The target is shikimate kinase from Chloroflexota.

Target sequence: MPLRNLVITGFVGTGKTTVARILARRLGRPFLDFDEEIARRAGRSIPEIFDQDGEAAFRAMEAALCREWSTPRGWVLATGGGTCLHPANRAALAAGGHLFFLYADLNEVARRLADATDRPLLRLRPGETLLERLQALWNAREAAYRAIPHWVDTTGRSPEAVAEEILQRLHELERTDDDDPHRGPDPTL

Starting minibinder sequence: SMTEFEAAILFEDLAWVYNKLQDLNYRLKEAEEAGDEEEARRIRRERAEELRKHAGLDEEFEEYLRS

The predicted pose of the binder on its target:
Amino acid sequence: MPLRNLVITGFVGTGKTTVARILARRLGRPFLDFDEEIARRAGRSIPEIFDQDGEAAFRAMEAALCREWSTPRGWVLATGGGTCLHPANRAALAAGGHLFFLYADLNEVARRLADATDRPLLRLRPGETLLERLQALWNAREAAYRAIPHWVDTTGRSPEAVAEEILQRLHELERTDDDDPHRGPDPTL
Amino acid sequence: SMTEFEAAILFEDLAWVYNKLQDLNYRLKEAEEAGDEEEARRIRRERAEELRKHAGLDEEFEEYLRS
Repeated sequence: MPLRNLVITGFVGTGKTTVARILARRLGRPFLDFDEEIARRAGRSIPEIFDQDGEAAFRAMEAALCREWSTPRGWVLATGGGTCLHPANRAALAAGGHLFFLYADLNEVARRLADATDRPLLRLRPGETLLERLQALWNAREAAYRAIPHWVDTTGRSPEAVAEEILQRLHELERTDDDDPHRGPDPTL
Repeated sequence: SMTEFEAAILFEDLAWVYNKLQDLNYRLKEAEEAGDEEEARRIRRERAEELRKHAGLDEEFEEYLRS
């Protein structure tokens, strides 16, 4: 059986790209970040794509990548937090690989977002609005996220510890993949 | 005032920038710990470019939050 892809997705601020990059290095596998690839193909940043072409154009580029990666190739893929909201995208990526969804306590997500820059200008008006916005985004997306088979809590954990858990779970899944009978019955039985 | 649609787009832009910055910060720490000064300088330039490209997005979002 061809080696399935390892797909890392997650909510904002969960370190999905960093975790995926660590995993690719530890596995000795090639790595692709979907948002970076979309930006490269478009010749523009993600914000510029949204501003100039609209959300629908961005989502169409995401869907195209999901279809391209619907077959096993043994890559590590990182997707944006919105990619797996669409059932067809989830199904395409699941056909080619194993999907892991990263999440964290929303207070920690808020703190991680504040820590990502030298400037606290993104520390929004007191707690009520950023945390409330994150909660609203989570509530709108949770049902779609729950369709993803493998959830990983990143709360209070380093990217290395998260990657180690995923490695262990991936090894078990790949052992099961190797044991899965894809061929017809053994003729000697 | 900013519409809910415009605010949703701005938030997604900020979320993408923060994911990129989190990764760059992690990789910068790795390069510094390894003593790889050439890589550290490259990552610092990339981080500065990302911040410059998105200057003002956080101010626009703060204005939305004040409304």

All structures and binding changes here are computed predictions, not experimental observations.

Is binding to the target diminished in the binder mutant D23->A + E30->Q + R66->A?

Result: Yes, predicted binding is greatly diminished against the reference, meaning the best design so far, here the starting one. In the binder's first helix, D23 rests against target T17, hydrogen-bonds to T18 and forms a salt bridge with R21, while binder E30 pairs with target R25. R66, in the second helix, has no steady partner. The mutant cannot be placed reliably on the target. Losing two acids that face arginines is a plausible cause, though no swap is tested alone.

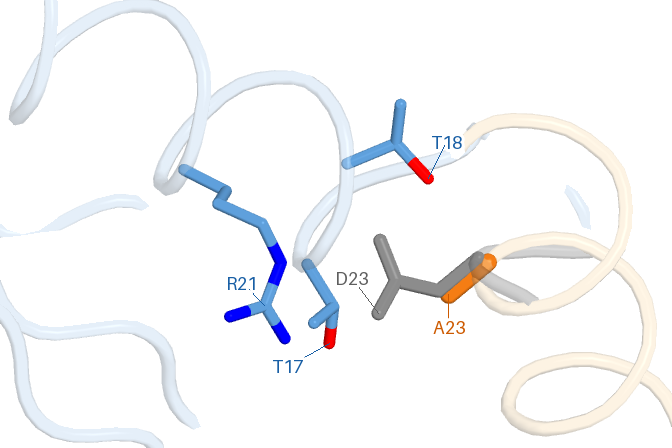
D23->A overlaid on the reference pose, with the old side chain in gray, the new one in orange and target T17, T18 and R21 in blue. Here and below, any dashes link polar atoms that lie close in one sampled model; the text counts only contacts that most of the models share.

Does N19->Y + D23->E + N25->T disrupt the binder's association with the target?

Result: Yes, modelled association is severely disrupted. In the reference, binder N19, D23 and N25 hydrogen-bond to target T17, T18 and the A116 backbone, respectively. Such bonds depend on reach and direction, which a bulky ring, a longer acid and a branched threonine could each upset. The mutant's position is uncertain, so this remains an inference.

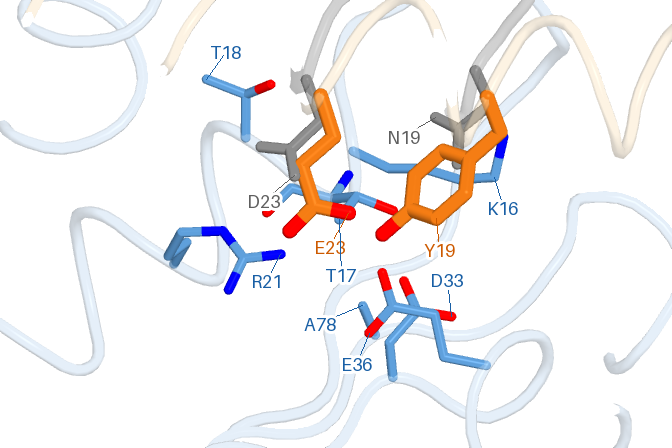
N19->Y and D23->E overlaid on the reference pose, near target K16, T17, T18, R21 and E36.

What's the binding verdict on K20->R + D58->F?

Result: Unfavorable, with much weaker predicted binding. Binder K20 forms a salt bridge with target E36, and D58, on the binder's second helix, pairs with target R119 and touches L121. Arginine keeps the charge in a larger group, while phenylalanine trades a charge for a rigid ring. Either might fit poorly, but there is no dependable model of the complex to tell them apart.

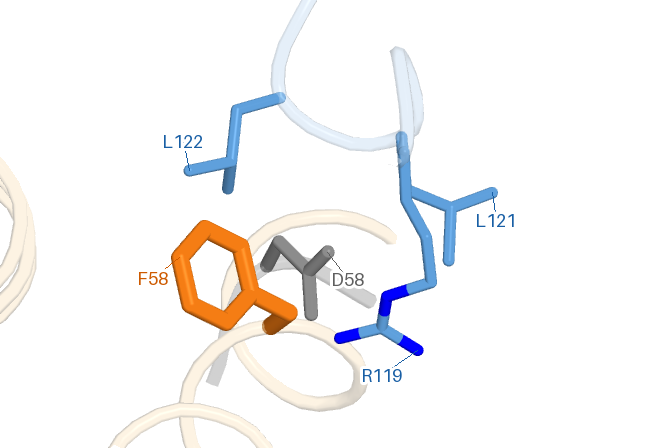
D58->F overlaid on the reference pose, beside target R119, L121 and L122.

How does binding fare with D23->H + Y26->L + E30->D?

Result: Computed binding is badly impaired. Binder Y26 lies against target T18, I22, P159 and E160 and hydrogen-bonds to E160. Leucine offers less surface and no hydroxyl. Histidine at 23 gives up the negative charge facing target R21, and the shorter acid at 30 may not reach target R25. Any of these could contribute, and the new contacts cannot be assigned.

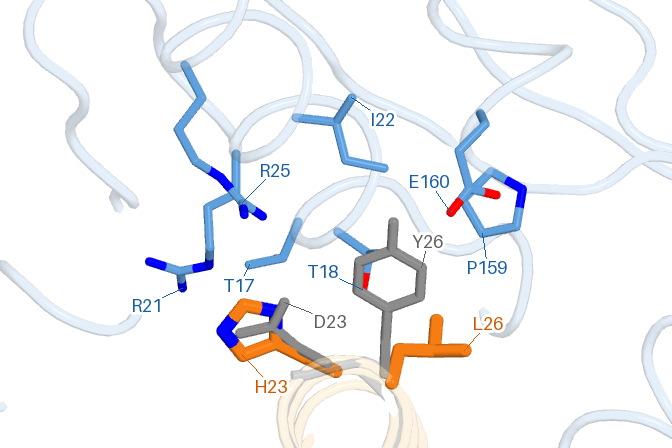
Y26->L and D23->H overlaid on the reference pose, with target T18, R21, I22, P159 and E160.

Should the R47->M mutant be expected to bind worse than the reference?

Result: Yes, far worse. R47, on the binder's second helix, only grazes target D118, and the methionine mutant has no well-defined placement. A positive charge near that acid may help, but so slight a contact does not explain so large a loss.

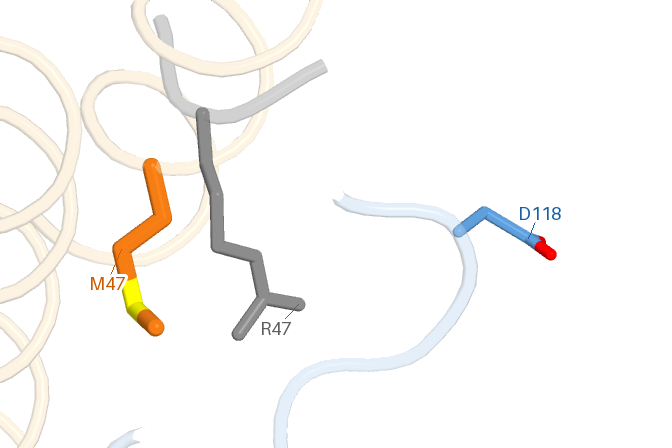
R47->M beside target D118.

Is the effect of D58->S on affinity enhancing, neutral or detrimental?

Result: Detrimental, in the prediction. The swap removes the binder acid that pairs with target R119 and touches L121, and the binding arrangement becomes uncertain. Small, uncharged serine probably gives up the salt bridge without supplying enough surface to compensate.

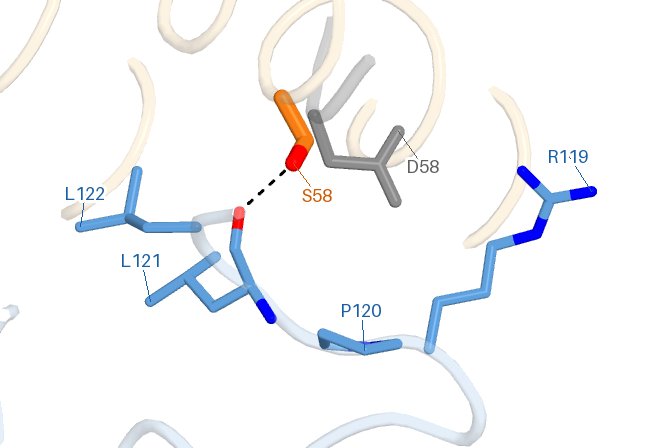
D58->S with target R119, P120, L121 and L122.

Is binding diminished in the E12->Q + N19->T + E30->W mutant?

Result: Yes, predicted binding is diminished, and the starting design remains the reference. Binder E12 and E30 form salt bridges with target R141 and R25, which neither glutamine nor tryptophan can do. Threonine may also be too short to copy the hydrogen bond from binder N19 to target T17. No trustworthy structure emerges to check these ideas.

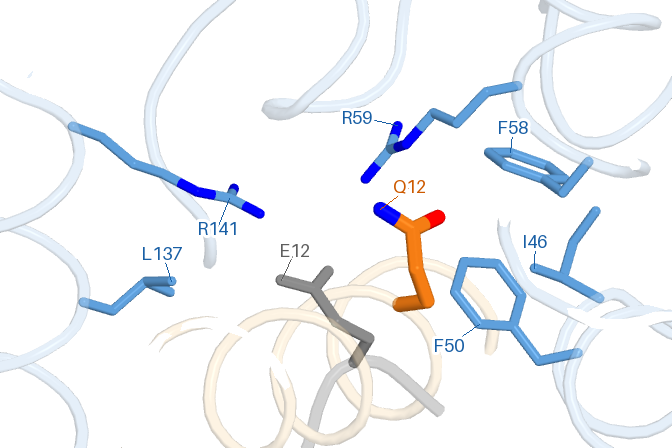
E12->Q among target I46, F50, F58, R59, L137 and R141.

Does D13->K disrupt the binder's association with the target?

Result: No, modelled association is strongly promoted, and this mutant becomes the reference. On the binder's first helix, D13 touches only target P47. Lysine keeps that contact, lays its chain against target F50 and forms a salt bridge with D51. A long, positive side chain appears to suit this spot, where a nonpolar surface adjoins an acid. The second helix also gains contacts: binder R47 pairs with target D118, binder F61 meets target L130, and binder Y64 meets target R133.

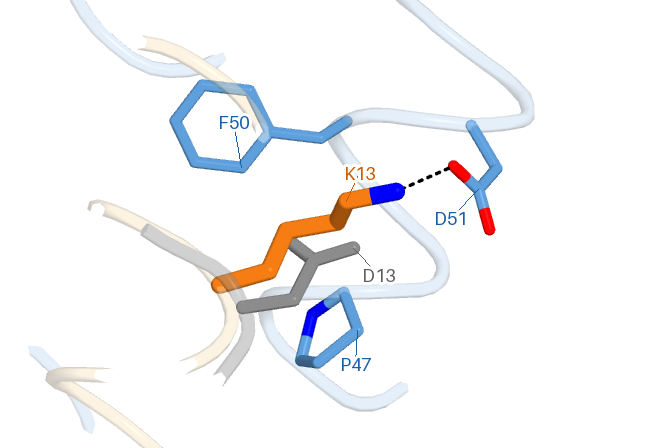
D13->K with target P47, F50 and D51.

What's the verdict on F5->R + W16->Y + K53->R?

Result: Favorable, with stronger predicted binding, so all three swaps are carried forward. Binder Y16 keeps tryptophan's contacts with target D35, I46 and P47, gives up S45, and touches and hydrogen-bonds to E36. Binder R53 forms a salt bridge with target E48, which lysine only brushed. Position 5 skims target E55 before and after, and binder N25 loses its bond to the target A116 backbone. Positions 16 and 53 show the clearest changes, but the credit cannot be divided.

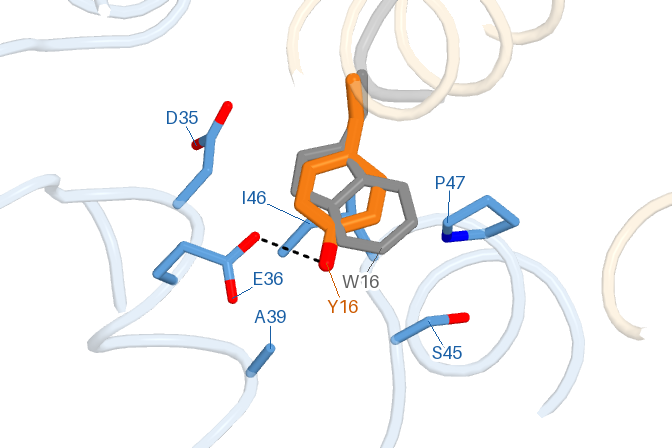
W16->Y with target D35, E36, A39, S45, I46 and P47.

How would you characterise the outcome of Y18->I + D58->L?

Result: Computed binding is improved, and both swaps join the reference. Binder Y18 touches target L113 and T117, whereas the more compact isoleucine sits against L113 and A116. Leucine at 58 loses the salt bridge to target R119 but still lies along that residue and adds T117, so nonpolar contact may stand in for charge pairing. Binder R47 also gains a hydrogen bond to the target A116 backbone. Either swap, or both, could be responsible.

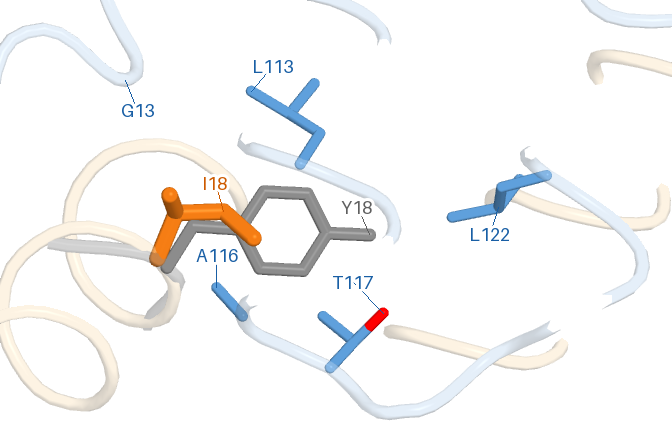
Y18->I with target G13, L113, A116, T117 and L122.

Is the A55->M mutant expected to bind worse than the reference?

Result: No, about the same, and the swap is not kept. Alanine and methionine alike make only glancing contact with target R119 from the binder's second helix, so the extra length seems to find nothing to hold. Binder K20 stops resting against target E36, at no evident cost.

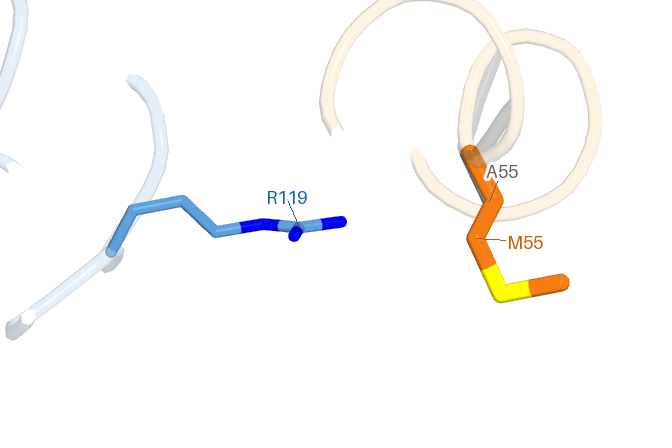
A55->M beside target R119.

Would you class Y16->W + I18->T + H54->Y as enhancing, neutral or detrimental?

Result: Detrimental to predicted affinity. Tryptophan at 16 regains target S45 but loses the hydrogen bond to E36. The smaller, more polar threonine at 18 keeps target L113 and loses A116. Position 54 leaves target P47 for T117. Despite some new second-helix contacts, binder N19 loses its bond to the target T17 backbone, and binder D23 comes close to the like-charged target E36. The cost may be spread over several sites.

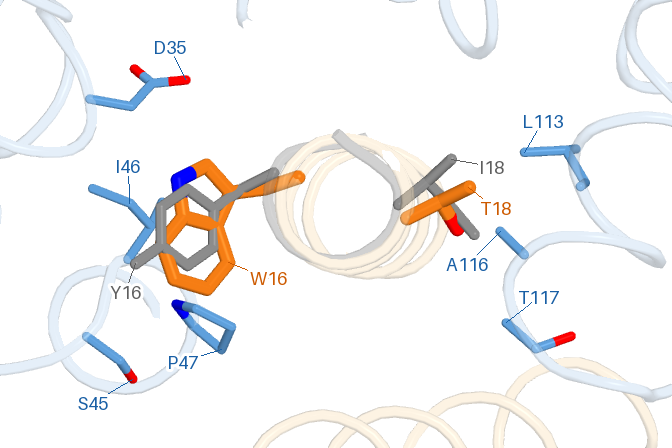
Y16->W and I18->T with target D35, S45, I46, P47, L113, A116 and T117.

Is binding diminished in the Y16->F mutant?

Result: No, predicted binding is essentially undiminished, though the reference keeps tyrosine. Phenylalanine lacks the hydroxyl that bonds to target E36, yet its ring touches that residue and still covers D35, I46 and P47. This single swap suggests that the ring matters more than the hydrogen bond.

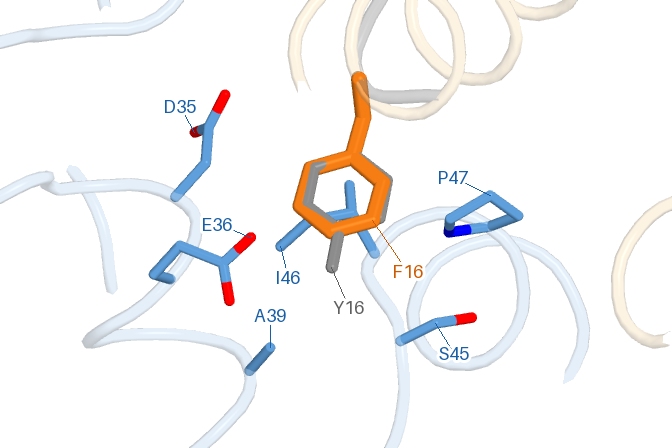
Y16->F with target D35, E36, I46 and P47.

Does N19->D + E50->Q + H54->Y disrupt association with the target?

Result: Yes, modelled association is weakened. Binder N19 hydrogen-bonds to both the side chain and backbone of target T17. Aspartate instead touches target V12, bonds to the G13 backbone and pairs with K16. Tyrosine at 54 leaves target P47 for T117 and R119, bonding to the latter's backbone, while binder position 50 has no lasting contact either way. The binder shifts, and its I18 loses target A116. The new contacts apparently fail to repay those surrendered.

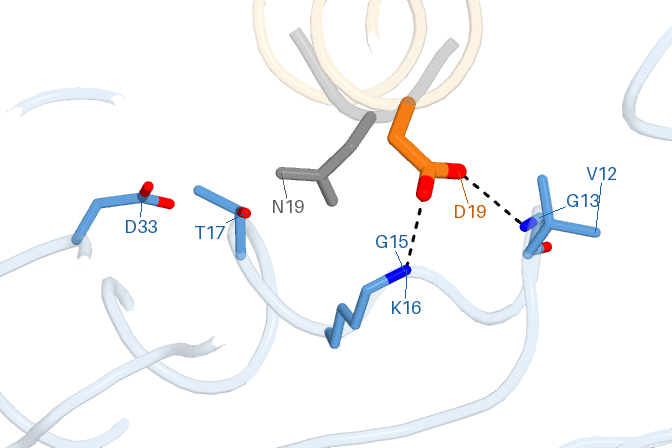
N19->D with target V12, G13, G15, K16, T17 and D33.

What's the binding verdict on R5->F + Y26->D + H54->Y?

Result: Unfavorable, with far weaker predicted binding. Aspartate at 26 makes just a hydrogen bond to target T18, abandoning the ring's contacts with I22, P159 and E160. Phenylalanine at 5 touches target E55 but cannot keep the salt bridge that arginine makes in the current reference. Tyrosine at 54 loses target P47 and hardly reaches T117. The binder shifts, and its N19 and Q22 lose bonds to the target backbone. Removing the broad ring at 26 is a likely contributor, though it is not isolated.

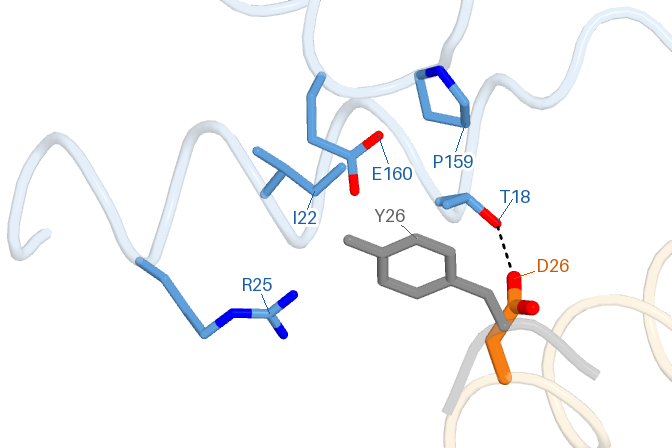
Y26->D with target T18, I22, R25, P159 and E160.

How does binding fare with R5->M?

Result: Computed binding is about unchanged, and arginine stays in the reference. Methionine loses the salt bridge to target E55 and finds no steady replacement, while binder K20 eases off target E36. The charge pair near the binder's N-terminus seems dispensable, perhaps because water competes for it.

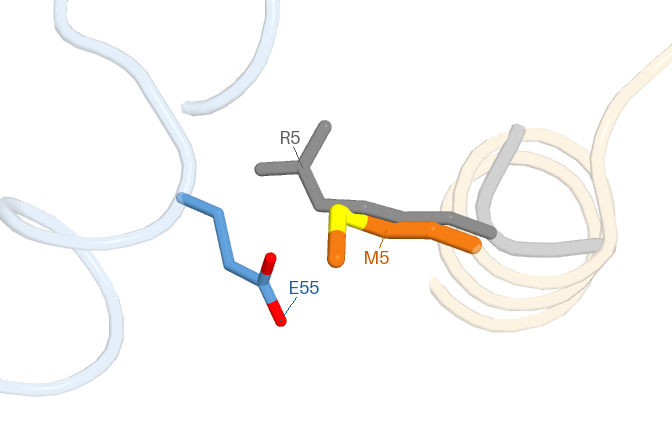
R5->M beside target E55.

Should K13->R + I18->Y be expected to bind worse than the reference?

Result: Yes, worse, so neither swap is kept. Arginine at 13 retains lysine's contacts with target P47, F50 and D51. Tyrosine at 18 keeps target L113 and A116 and adds T117, but binder L21 loses its hold on both A116 and T117, and binder K20 no longer leans on target E36. The larger ring may crowd out its neighbour L21, although a cost from arginine cannot be excluded.

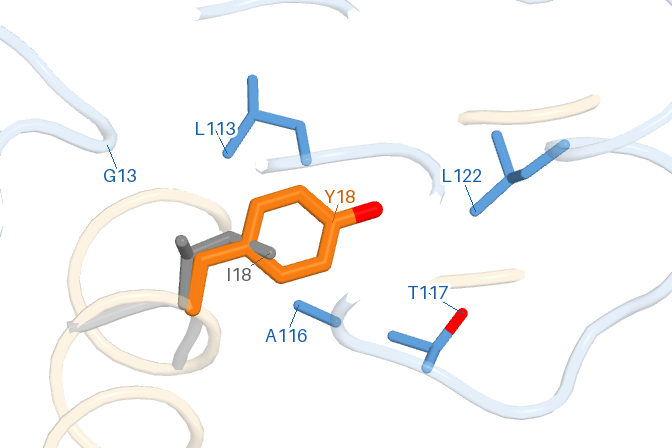
I18->Y with target G13, L113, A116, T117 and L122.

Which design ranks best overall?

It is the one carrying F5->R + D13->K + W16->Y + Y18->I + K53->R + D58->L. It is predicted to bind far better than the starting design, and its interface is modelled with confidence.

Its sequence: SMTEREAAILFEKLAYVINKLQDLNYRLKEAEEAGDEEEARRIRRERAEELRRHAGLLEEFEEYLRS

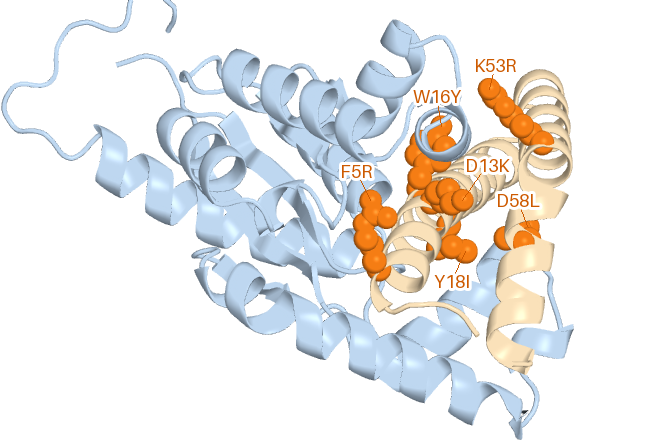
The whole final complex, with the target in pale blue, the binder in pale orange and side chains that differ from the start as orange spheres.

What does this target want from a binder?

The predictions favor a first helix whose charges complement the target's. The clearest case is lysine at binder position 13, reaching across target P47 and F50 to D51. Acids at binder 12, 23 and 30 face target R59 and R141, R21, and R25, respectively, and asparagine at 19 bonds to target T17. Mutants altering those four positions fare worse, although always with other swaps present.

They also favor an aromatic ring at binder 16, where tyrosine and phenylalanine serve about equally, and tyrosine at 26 against target I22, P159 and E160. Aliphatic residues at binder 18, 21 and 58 suit the target stretch from L113 to R119. On the second helix, arginine at 47 near target D118 is worth keeping, and arginine at 53 pairs with target E48. Binder positions 5 and 55 tolerate methionine without benefit.

The predictions argue against methionine at 47 and serine at 58. With less certainty, since the swaps come in groups, they also disfavor removing the acids or the ring at 26, placing threonine or tyrosine at 18, and putting tyrosine at 54, which gives up target P47 each time it appears.